# A minibinder against a Lactococcus C39 peptidase family protein

The target is a peptidase C39 family protein from Lactococcus, possibly a single domain of it, and the binder is a helical protein of 65 residues. Every structure and binding outcome here is computed, not measured.

Target sequence: MTRIFSPVLFHQNDSRWANTQVGDSTLAPEGCGPTSITMILNGYGTSVTPPTVARVANHVGTYNKYNPAYPGADGIDGLTLLSTLDYYDLGYKNITTESQLITELKLGKPVIYGMEWLYSYPNISHFVVLFGYQKGYTTIYDPLGKLTGLQSVDKLWKHPSQLPDDHDAGFPLWSVVPK

Starting binder: GPDFSSAEKFKTFFETHKNSGEALPEMLVWYNANVLRMSPEDRAAYDKVADEAFDRLREIEEAAA

This is the structural model for those sequences.
Amino acid sequence: MTRIFSPVLFHQNDSRWANTQVGDSTLAPEGCGPTSITMILNGYGTSVTPPTVARVANHVGTYNKYNPAYPGADGIDGLTLLSTLDYYDLGYKNITTESQLITELKLGKPVIYGMEWLYSYPNISHFVVLFGYQKGYTTIYDPLGKLTGLQSVDKLWKHPSQLPDDHDAGFPLWSVVPK
Amino acid sequence: GPDFSSAEKFKTFFETHKNSGEALPEMLVWYNANVLRMSPEDRAAYDKVADEAFDRLREIEEAAA
């Protein structure tokens, strides 16, 4: 039985949970990882909110502490992201080429992507969800809202996160399906 | 928001807004979010319109470059 993903948008800065404590900060600035996972869970029919997923992430892994060398480093690292997916019985496949990304999107799988903020800030990483593919385009579902919308896969591919923590479980791009 | 509940409405929206760099992404975001839930019959009709809309959007973006 194959589940069909139905994208549902959640924002890390929603007033209902923006001030929830995570690590040494709150969901509004540091919640893109748990909020991306929340979108995937809801898209597969599991009703949760970002605070619940953030608490799971802190239970199974860690939130990054502030590091002045990387002041834009976000909440959870790649290993914690994958451990949180495992907790929810979500399977994942690491994507390491643009061709693989296109193939997974064509198969109807959502993708979590750790990218450079606004395609240009190498010291600020951001997790988003990608879903759908047609003629070189996908749709971004951005936990901050700014990037949400139609975007070229080629443009997205060119701007992965450069932060080491996002890479500690491999290239920061995973398709996600229920186990 | 726009009504995309049938392929005919989707086609009419495209024909009405085919020169709009804002409206075309809106219909295509909806298409990407919904296409996998369509019956094969419905999908064929929406696919034809979506293919034309993607091509037109690319033309608009290239002309603006």
């Amino acid at each position: 039985m194959t589940r069909i993903f139905s994208p549902v948008l959640f924002h890390q800065n929603d007033s209902r949970w923006a001030n929830t404590q995570v690590g040494d900060s709150t969901l509004a600035p540091e919640g893109c990882g748990p909020t991306s996972i929340t979108m995937i869970l809801n898209g597969y029919g599991t009703s949760v909110t970002p605070p619940t997923v953030a608490r799971v992430a802190n239970h199974v892994g860690t939130y990054n502490k502030y590091n002045p060398a990387y002041p834009g480093a976000d909440g959870i690292d790649g290993l914690t992201l994958l451990s949180t997916l495992d907790y929810y019985d979500l399977g994942y496949k690491n994507i390491t080429t643009e061709s693989q990304l296109i193939t997974e999107l064509k198969l109807g799988k959502p993708v979590i992507y750790g990218m450079e903020w606004l395609y240009s800030y190498p010291n600020i990483s951001h997790f988003v969800v990608l879903f759908g593919y047609q003629k070189g385009y996908t749709t971004i579902y951005d936990p901050l809202g700014k990037l949400t919308g139609l975007q070229s896969v080629d443009k997205l591919w060119k701007h992965p996160s450069q932060l080491p923590d996002d890479h500690d479980a491999g290239f920061p791009l995973w398709s996600v399906v229920p186990k | 928001g726009p009504d995309f509940s049938s392929a005919e409405k989707f086609k009419t929206f495209f024909e009405t807004h085919k020169n709009s760099g804002e409206a075309l992404p809106e219909m295509l975001v909806w298409y990407n979010a919904n296409v996998l839930r369509m019956s094969p019959e419905d999908r064929a009709a929406y696919d034809k319109v979506a293919d034309e809309a993607f091509d037109r959007l690319r033309e608009i973006e290239e002309a603006a470059a």

The target's site combines strand residues (F131, Y137 to T139, Y141, G149, L150) with loops (I4 to P7, G108, G132 to G136). The binder meets it with helices 2 and 3. Each variant is built on the best design so far, called the baseline, and compared with it.

## The two contact helices

Q: What does the replacement V29M do in helix 2?

A: Computed binding holds about level. Valine lies against target T139, G149 and L150, while the longer methionine keeps T139 and reaches Y141 and T148 instead. One set of packing partners seems to substitute for another. The baseline keeps V29.

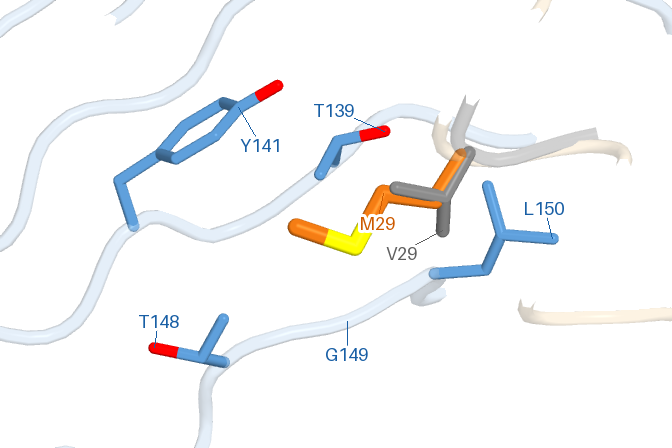
V29M beside target T139, Y141 and T148 to L150, with the old side chain gray, the new one orange and target residues blue. The close-ups each come from a single predicted structure, whose polar contacts are dashed; a bond that most other predictions lack is treated as absent in the text.

Q: How does V29E fare with F54H, in helix 3?

A: The variant comes out behind in the prediction and is dropped. It cannot be placed reliably. V29 covered target L150 and its neighbors, and F54 covered Q134, K135, Y137 and L150. Polar replacements probably suit these sheltered positions poorly, though either could be responsible.

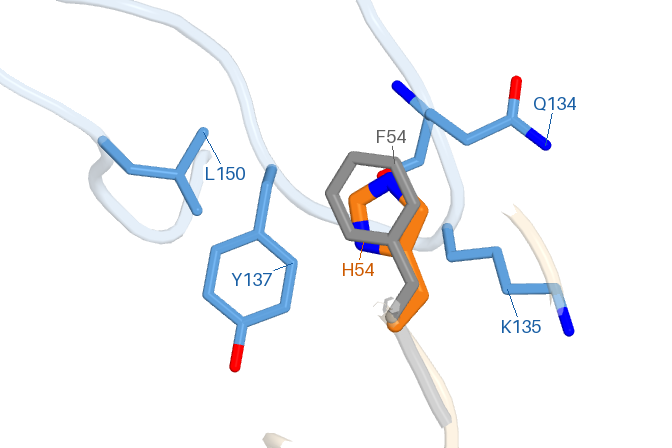
F54H laid onto the earlier pose, with target Q134, K135, Y137 and L150.

Q: What follows from D47E and E52P in helix 3?

A: Computed binding goes up sharply, and this becomes the baseline. Neither original residue holds a steady target contact. E47 only grazes target Q134, P52 makes no lasting contact, and binder N32 loses its hydrogen bond to target T139. These contacts do not explain the gain.

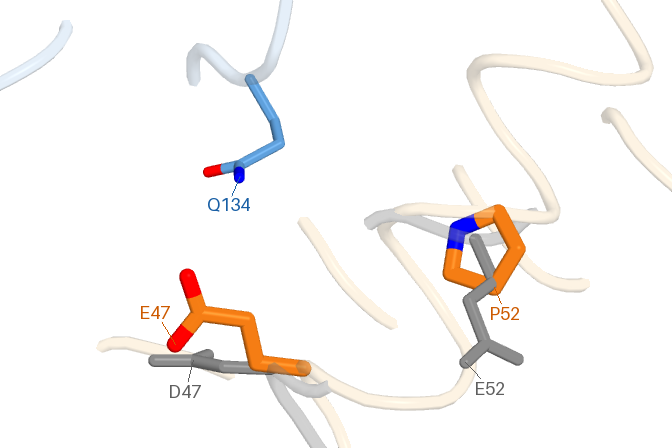
D47E and E52P, with target Q134.

Q: And P25F with Y31S, both in helix 2?

A: Computed binding goes down, so neither stays. Phenylalanine rests on target G149 and L150, where proline only brushed L150, but serine gives up most of tyrosine's contact with target Q134. Binder L57 and E61 also stop packing against target Y137. The losses may outweigh the additions, which include N32's restored bond to T139.

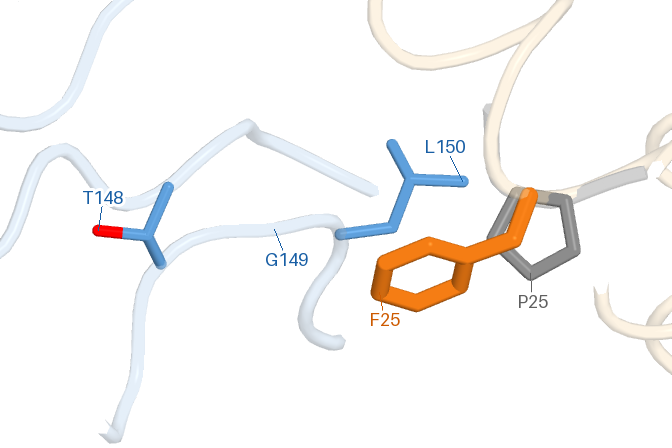
P25F near target T148, G149 and L150.

Q: What about F54Q alone?

A: It falls far behind in the prediction and is discarded. No dependable pose emerges. The phenylalanine ring spanned target Q134, K135, Y137 and L150, and flexible, polar glutamine probably cannot replace that broad nonpolar face.

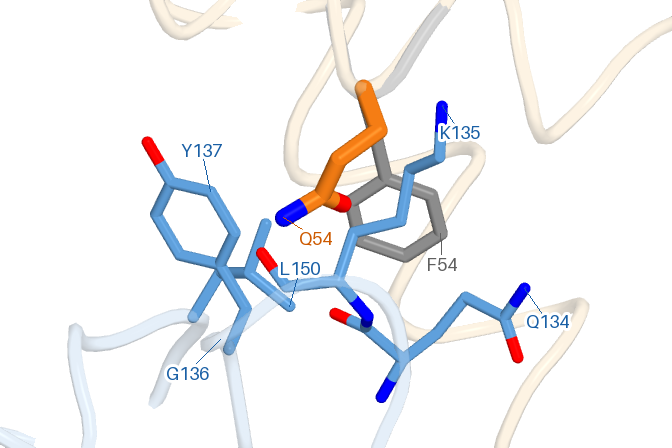
F54Q laid onto the earlier pose, with target Q134 to Y137 and L150.

## Helix 2 along the strands and loops

Q: How does L36V compare?

A: Computed binding drops, and L36 stays. Leucine reaches target G108, whereas the shorter valine meets I4 and S6. Binder A33 loses its packing with target P7, and R37 with I4, suggesting that this end of the helix sits less well.

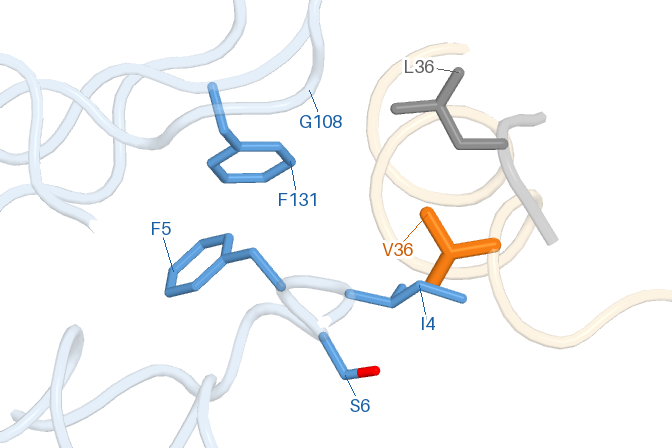
L36V with target I4 to S6, G108 and F131.

Q: What happens with P25A and N32Q?

A: The pair comes out far ahead in the prediction and becomes the baseline. Alanine settles against target L150, which proline only skimmed. N32 made only glancing contacts, while the longer glutamine lies against target G132 and T138 and hydrogen-bonds to the Y137 and T139 backbone and to T139 itself. Binder Y31 gains a hydrogen bond to target Q134. Both replacements plausibly tighten the fit, but their shares are unknown.

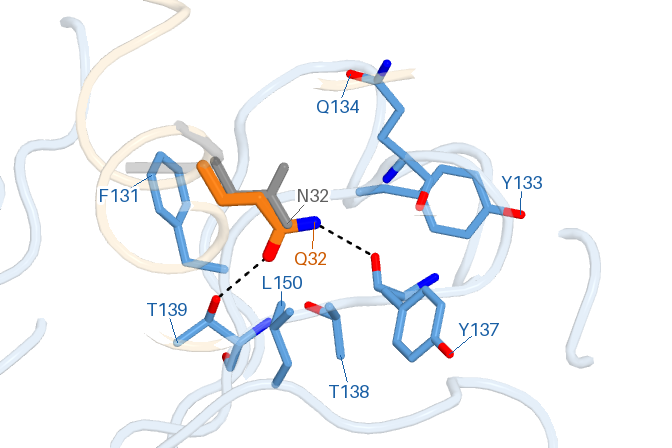
N32Q with target F131, Y133, Q134, Y137 to T139 and L150.

Q: What if A25P restores the proline, alongside Y31Q?

A: Computed binding goes down steeply, so both are rejected. The model finds no convincing placement. A25 had met target L150, and Y31 both leaned on and hydrogen-bonded to target Q134. Glutamine can form hydrogen bonds but lacks the ring, which may matter, as may the returning proline.

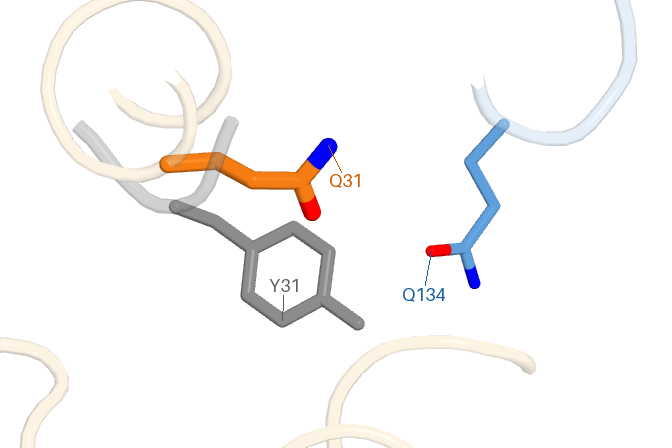
Y31Q laid onto the earlier pose, with target Q134.

Q: What does Q32L do?

A: It comes out ahead in the prediction and joins the baseline. Leucine forgoes glutamine's hydrogen bonds, keeps contact with target G132 and T138, and adds Y133. Binder R58 now also leans on target Y137. Filling this space seems to matter more than polar bonding, perhaps because leucine is easier to bury.

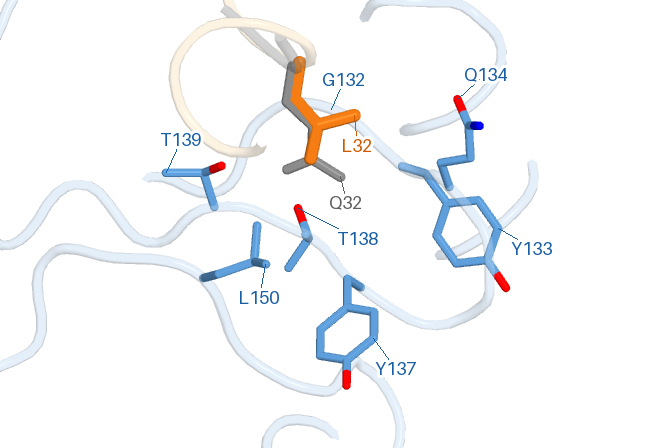
Q32L with target G132 to Q134, Y137 to T139 and L150.

## Around target L150 and the loops

Q: How do L28V in helix 2 and D51N in helix 3 fare?

A: Computed binding falls a long way, and neither is kept. The pose becomes uncertain. L28 reached target L150, and D51 hydrogen-bonded to target Q134 and, through a backbone bond, K135. Valine may be too short, or asparagine may miss the negative charge beside that lysine.

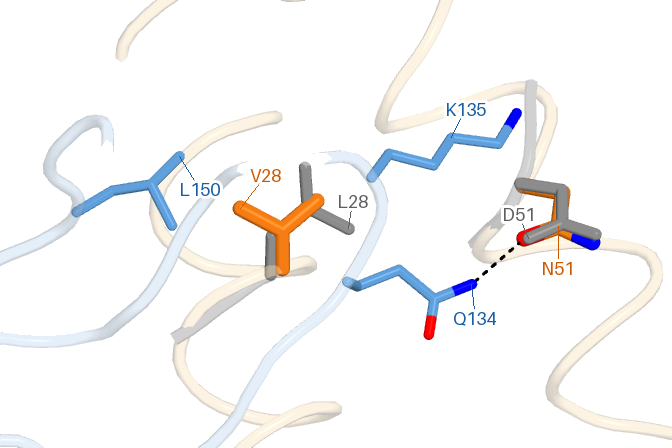
D51N and L28V with target Q134, K135 and L150.

Q: What about L36Y with R37Q in helix 2?

A: The prediction is about even, leaving the baseline unchanged. L36 now makes only faint contacts, while tyrosine spreads over target K106 to G108, F131 and G132 and bonds to the L105 and Y133 backbone. Glutamine stays against target I4 but trades arginine's bond to that backbone for one to S6. Binder D51 loses its backbone bond with target K135. More contacts bring no net gain.

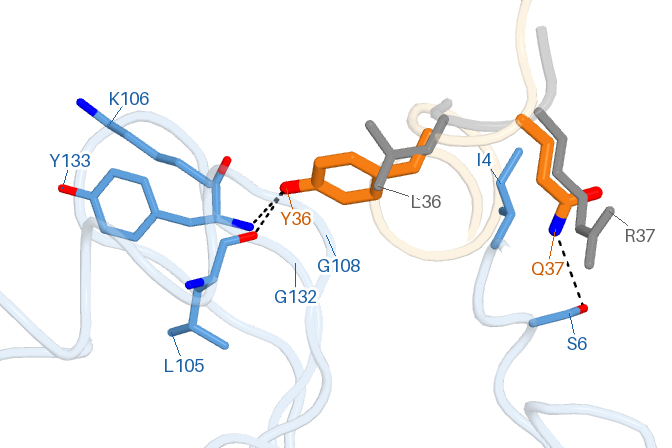
L36Y and R37Q with target I4, S6, L105, K106, G108, G132 and Y133.

Q: And A33L with R37M?

A: This variant lands far behind in the prediction and is set aside. Leucine touches target P7, as alanine did, and methionine meets target I4 without arginine's hydrogen bond. Binder L32 loses target G132, and D51 its backbone bond with K135. Extra bulk at 33 may displace the helix, or the missing polar group at 37 may be costly.

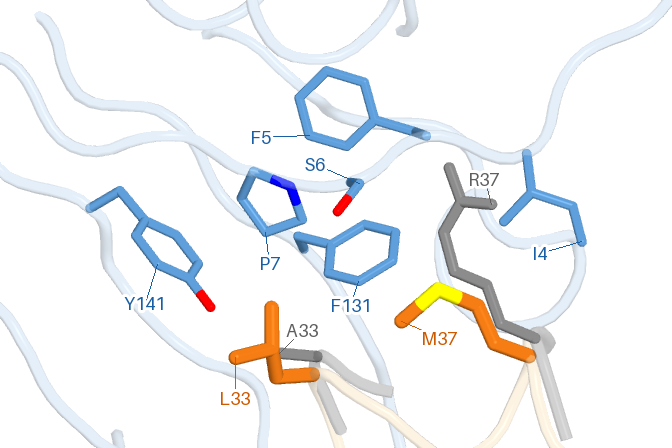
A33L and R37M with target I4 to P7, F131 and Y141.

## Around target Y137

Q: What do F54Y and R58E do in helix 3?

A: Computed binding goes down heavily, so the baseline stands. Tyrosine keeps target Q134, K135 and Y137 but loses L150. Glutamate retains neither arginine's bond to the K135 backbone nor its contact with Y137, and it cannot donate to a backbone carbonyl. Binder Y31's bond to Q134 and L57's contact with Y137 also vanish. Either replacement could be the cause.

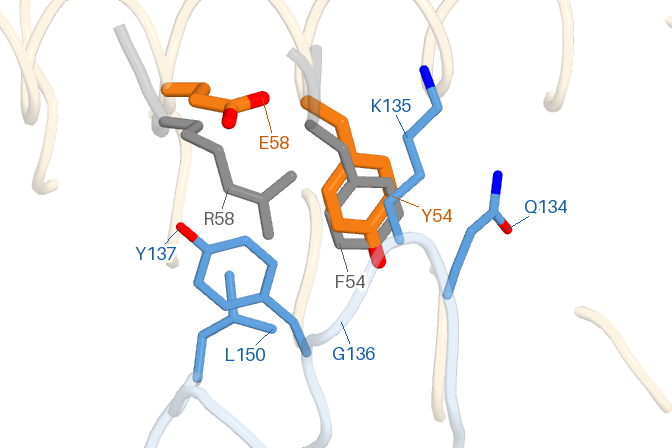
F54Y and R58E with target Q134 to Y137 and L150.

Q: How does L28F fare with L57I?

A: Far behind is where the prediction puts it, and both leucines stay. No trustworthy pose is found. L28 fitted against target L150, and L57 against target Y137. The replacements are still hydrophobic, so the bulkier ring or isoleucine's different branching may be the problem.

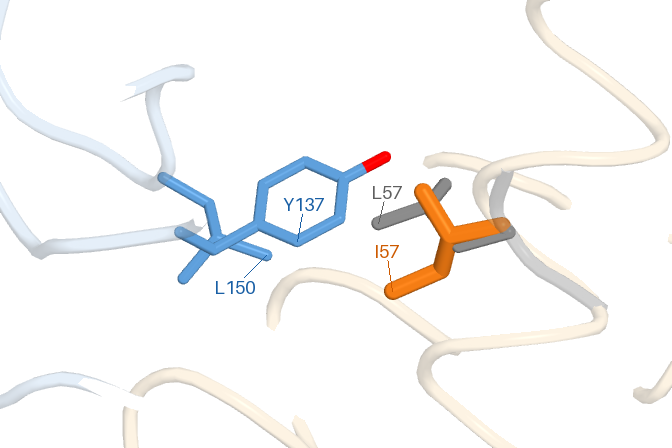
L57I laid onto the earlier pose, with target Y137 and L150.

## The margins of the interface

Q: What follows from E15A in helix 1 and R37K?

A: Computed binding hardly moves, and neither is adopted. Position 15 has no steady target contact either way. Lysine, like glutamine earlier, stays against target I4 and bonds to S6 instead of the I4 backbone, apparently a fair exchange.

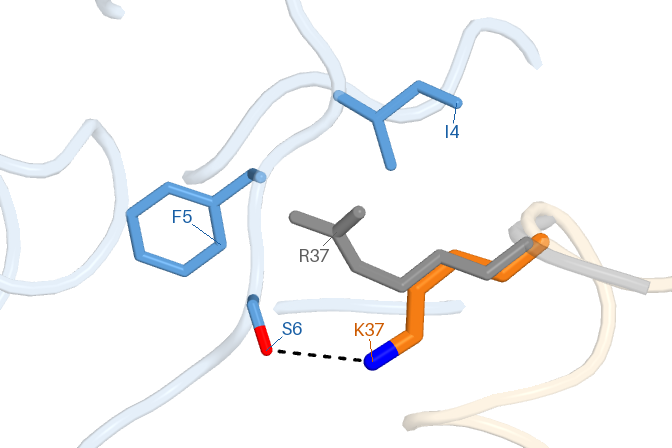
R37K with target I4, F5 and S6.

Q: And G21A with A23G in helix 2?

A: The variant is roughly tied in the prediction, so the baseline remains. Neither position engages the target steadily before or after, which fits the result.

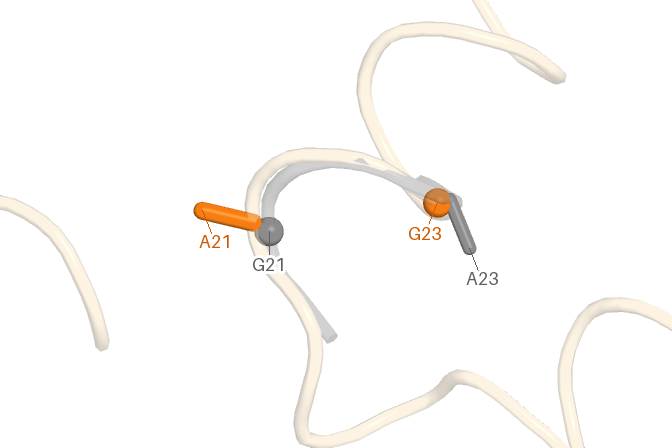
G21A and A23G, with no target residue close enough to draw.

## What the target wants

The best design is the Q32L variant, which differs from the start by P25A, N32L, D47E and E52P. It comes out far ahead of the start in the prediction, with a confidently modelled interface.

Final binder: GPDFSSAEKFKTFFETHKNSGEALAEMLVWYLANVLRMSPEDRAAYEKVADPAFDRLREIEEAAA

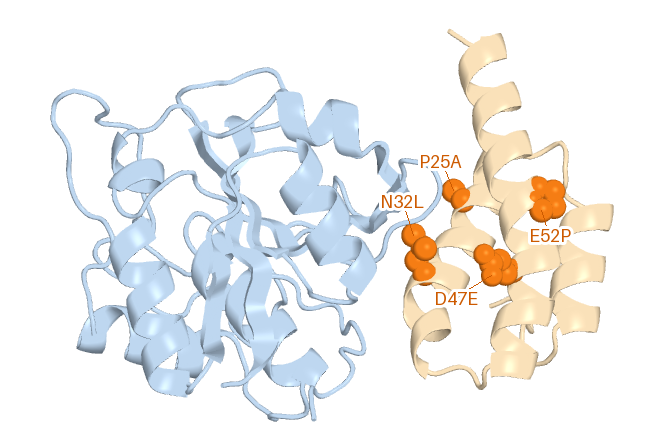
The final complex, with the target pale blue, the binder pale orange and side chains that differ from the start as orange spheres.

The predictions favor nonpolar cover for target L150 from binder A25, L28, V29 and F54, with F54 the best-supported single requirement. They also favor leucine at 32, against target G132, Y133 and T138. Around this core, binder Y31 and D51 hydrogen-bond to target Q134, D55 and R58 engage target K135, and L57, R58 and E61 meet target Y137. Near target I4 and P7, the favored combination is a small residue at binder position 33 and a long hydrogen-bond donor at 37. Methionine at 29 is tolerated, as is tyrosine at 36 alongside Q37. E47 and P52 help as a pair, for unclear reasons.

The predictions argue against glutamine at 54 and valine at 36. With less certainty, because the replacements came in pairs, they also discourage charge at 29, reshaping L28 or L57, enlarging A33, removing the Y31 ring, neutralizing D51 and reversing the charge of R58.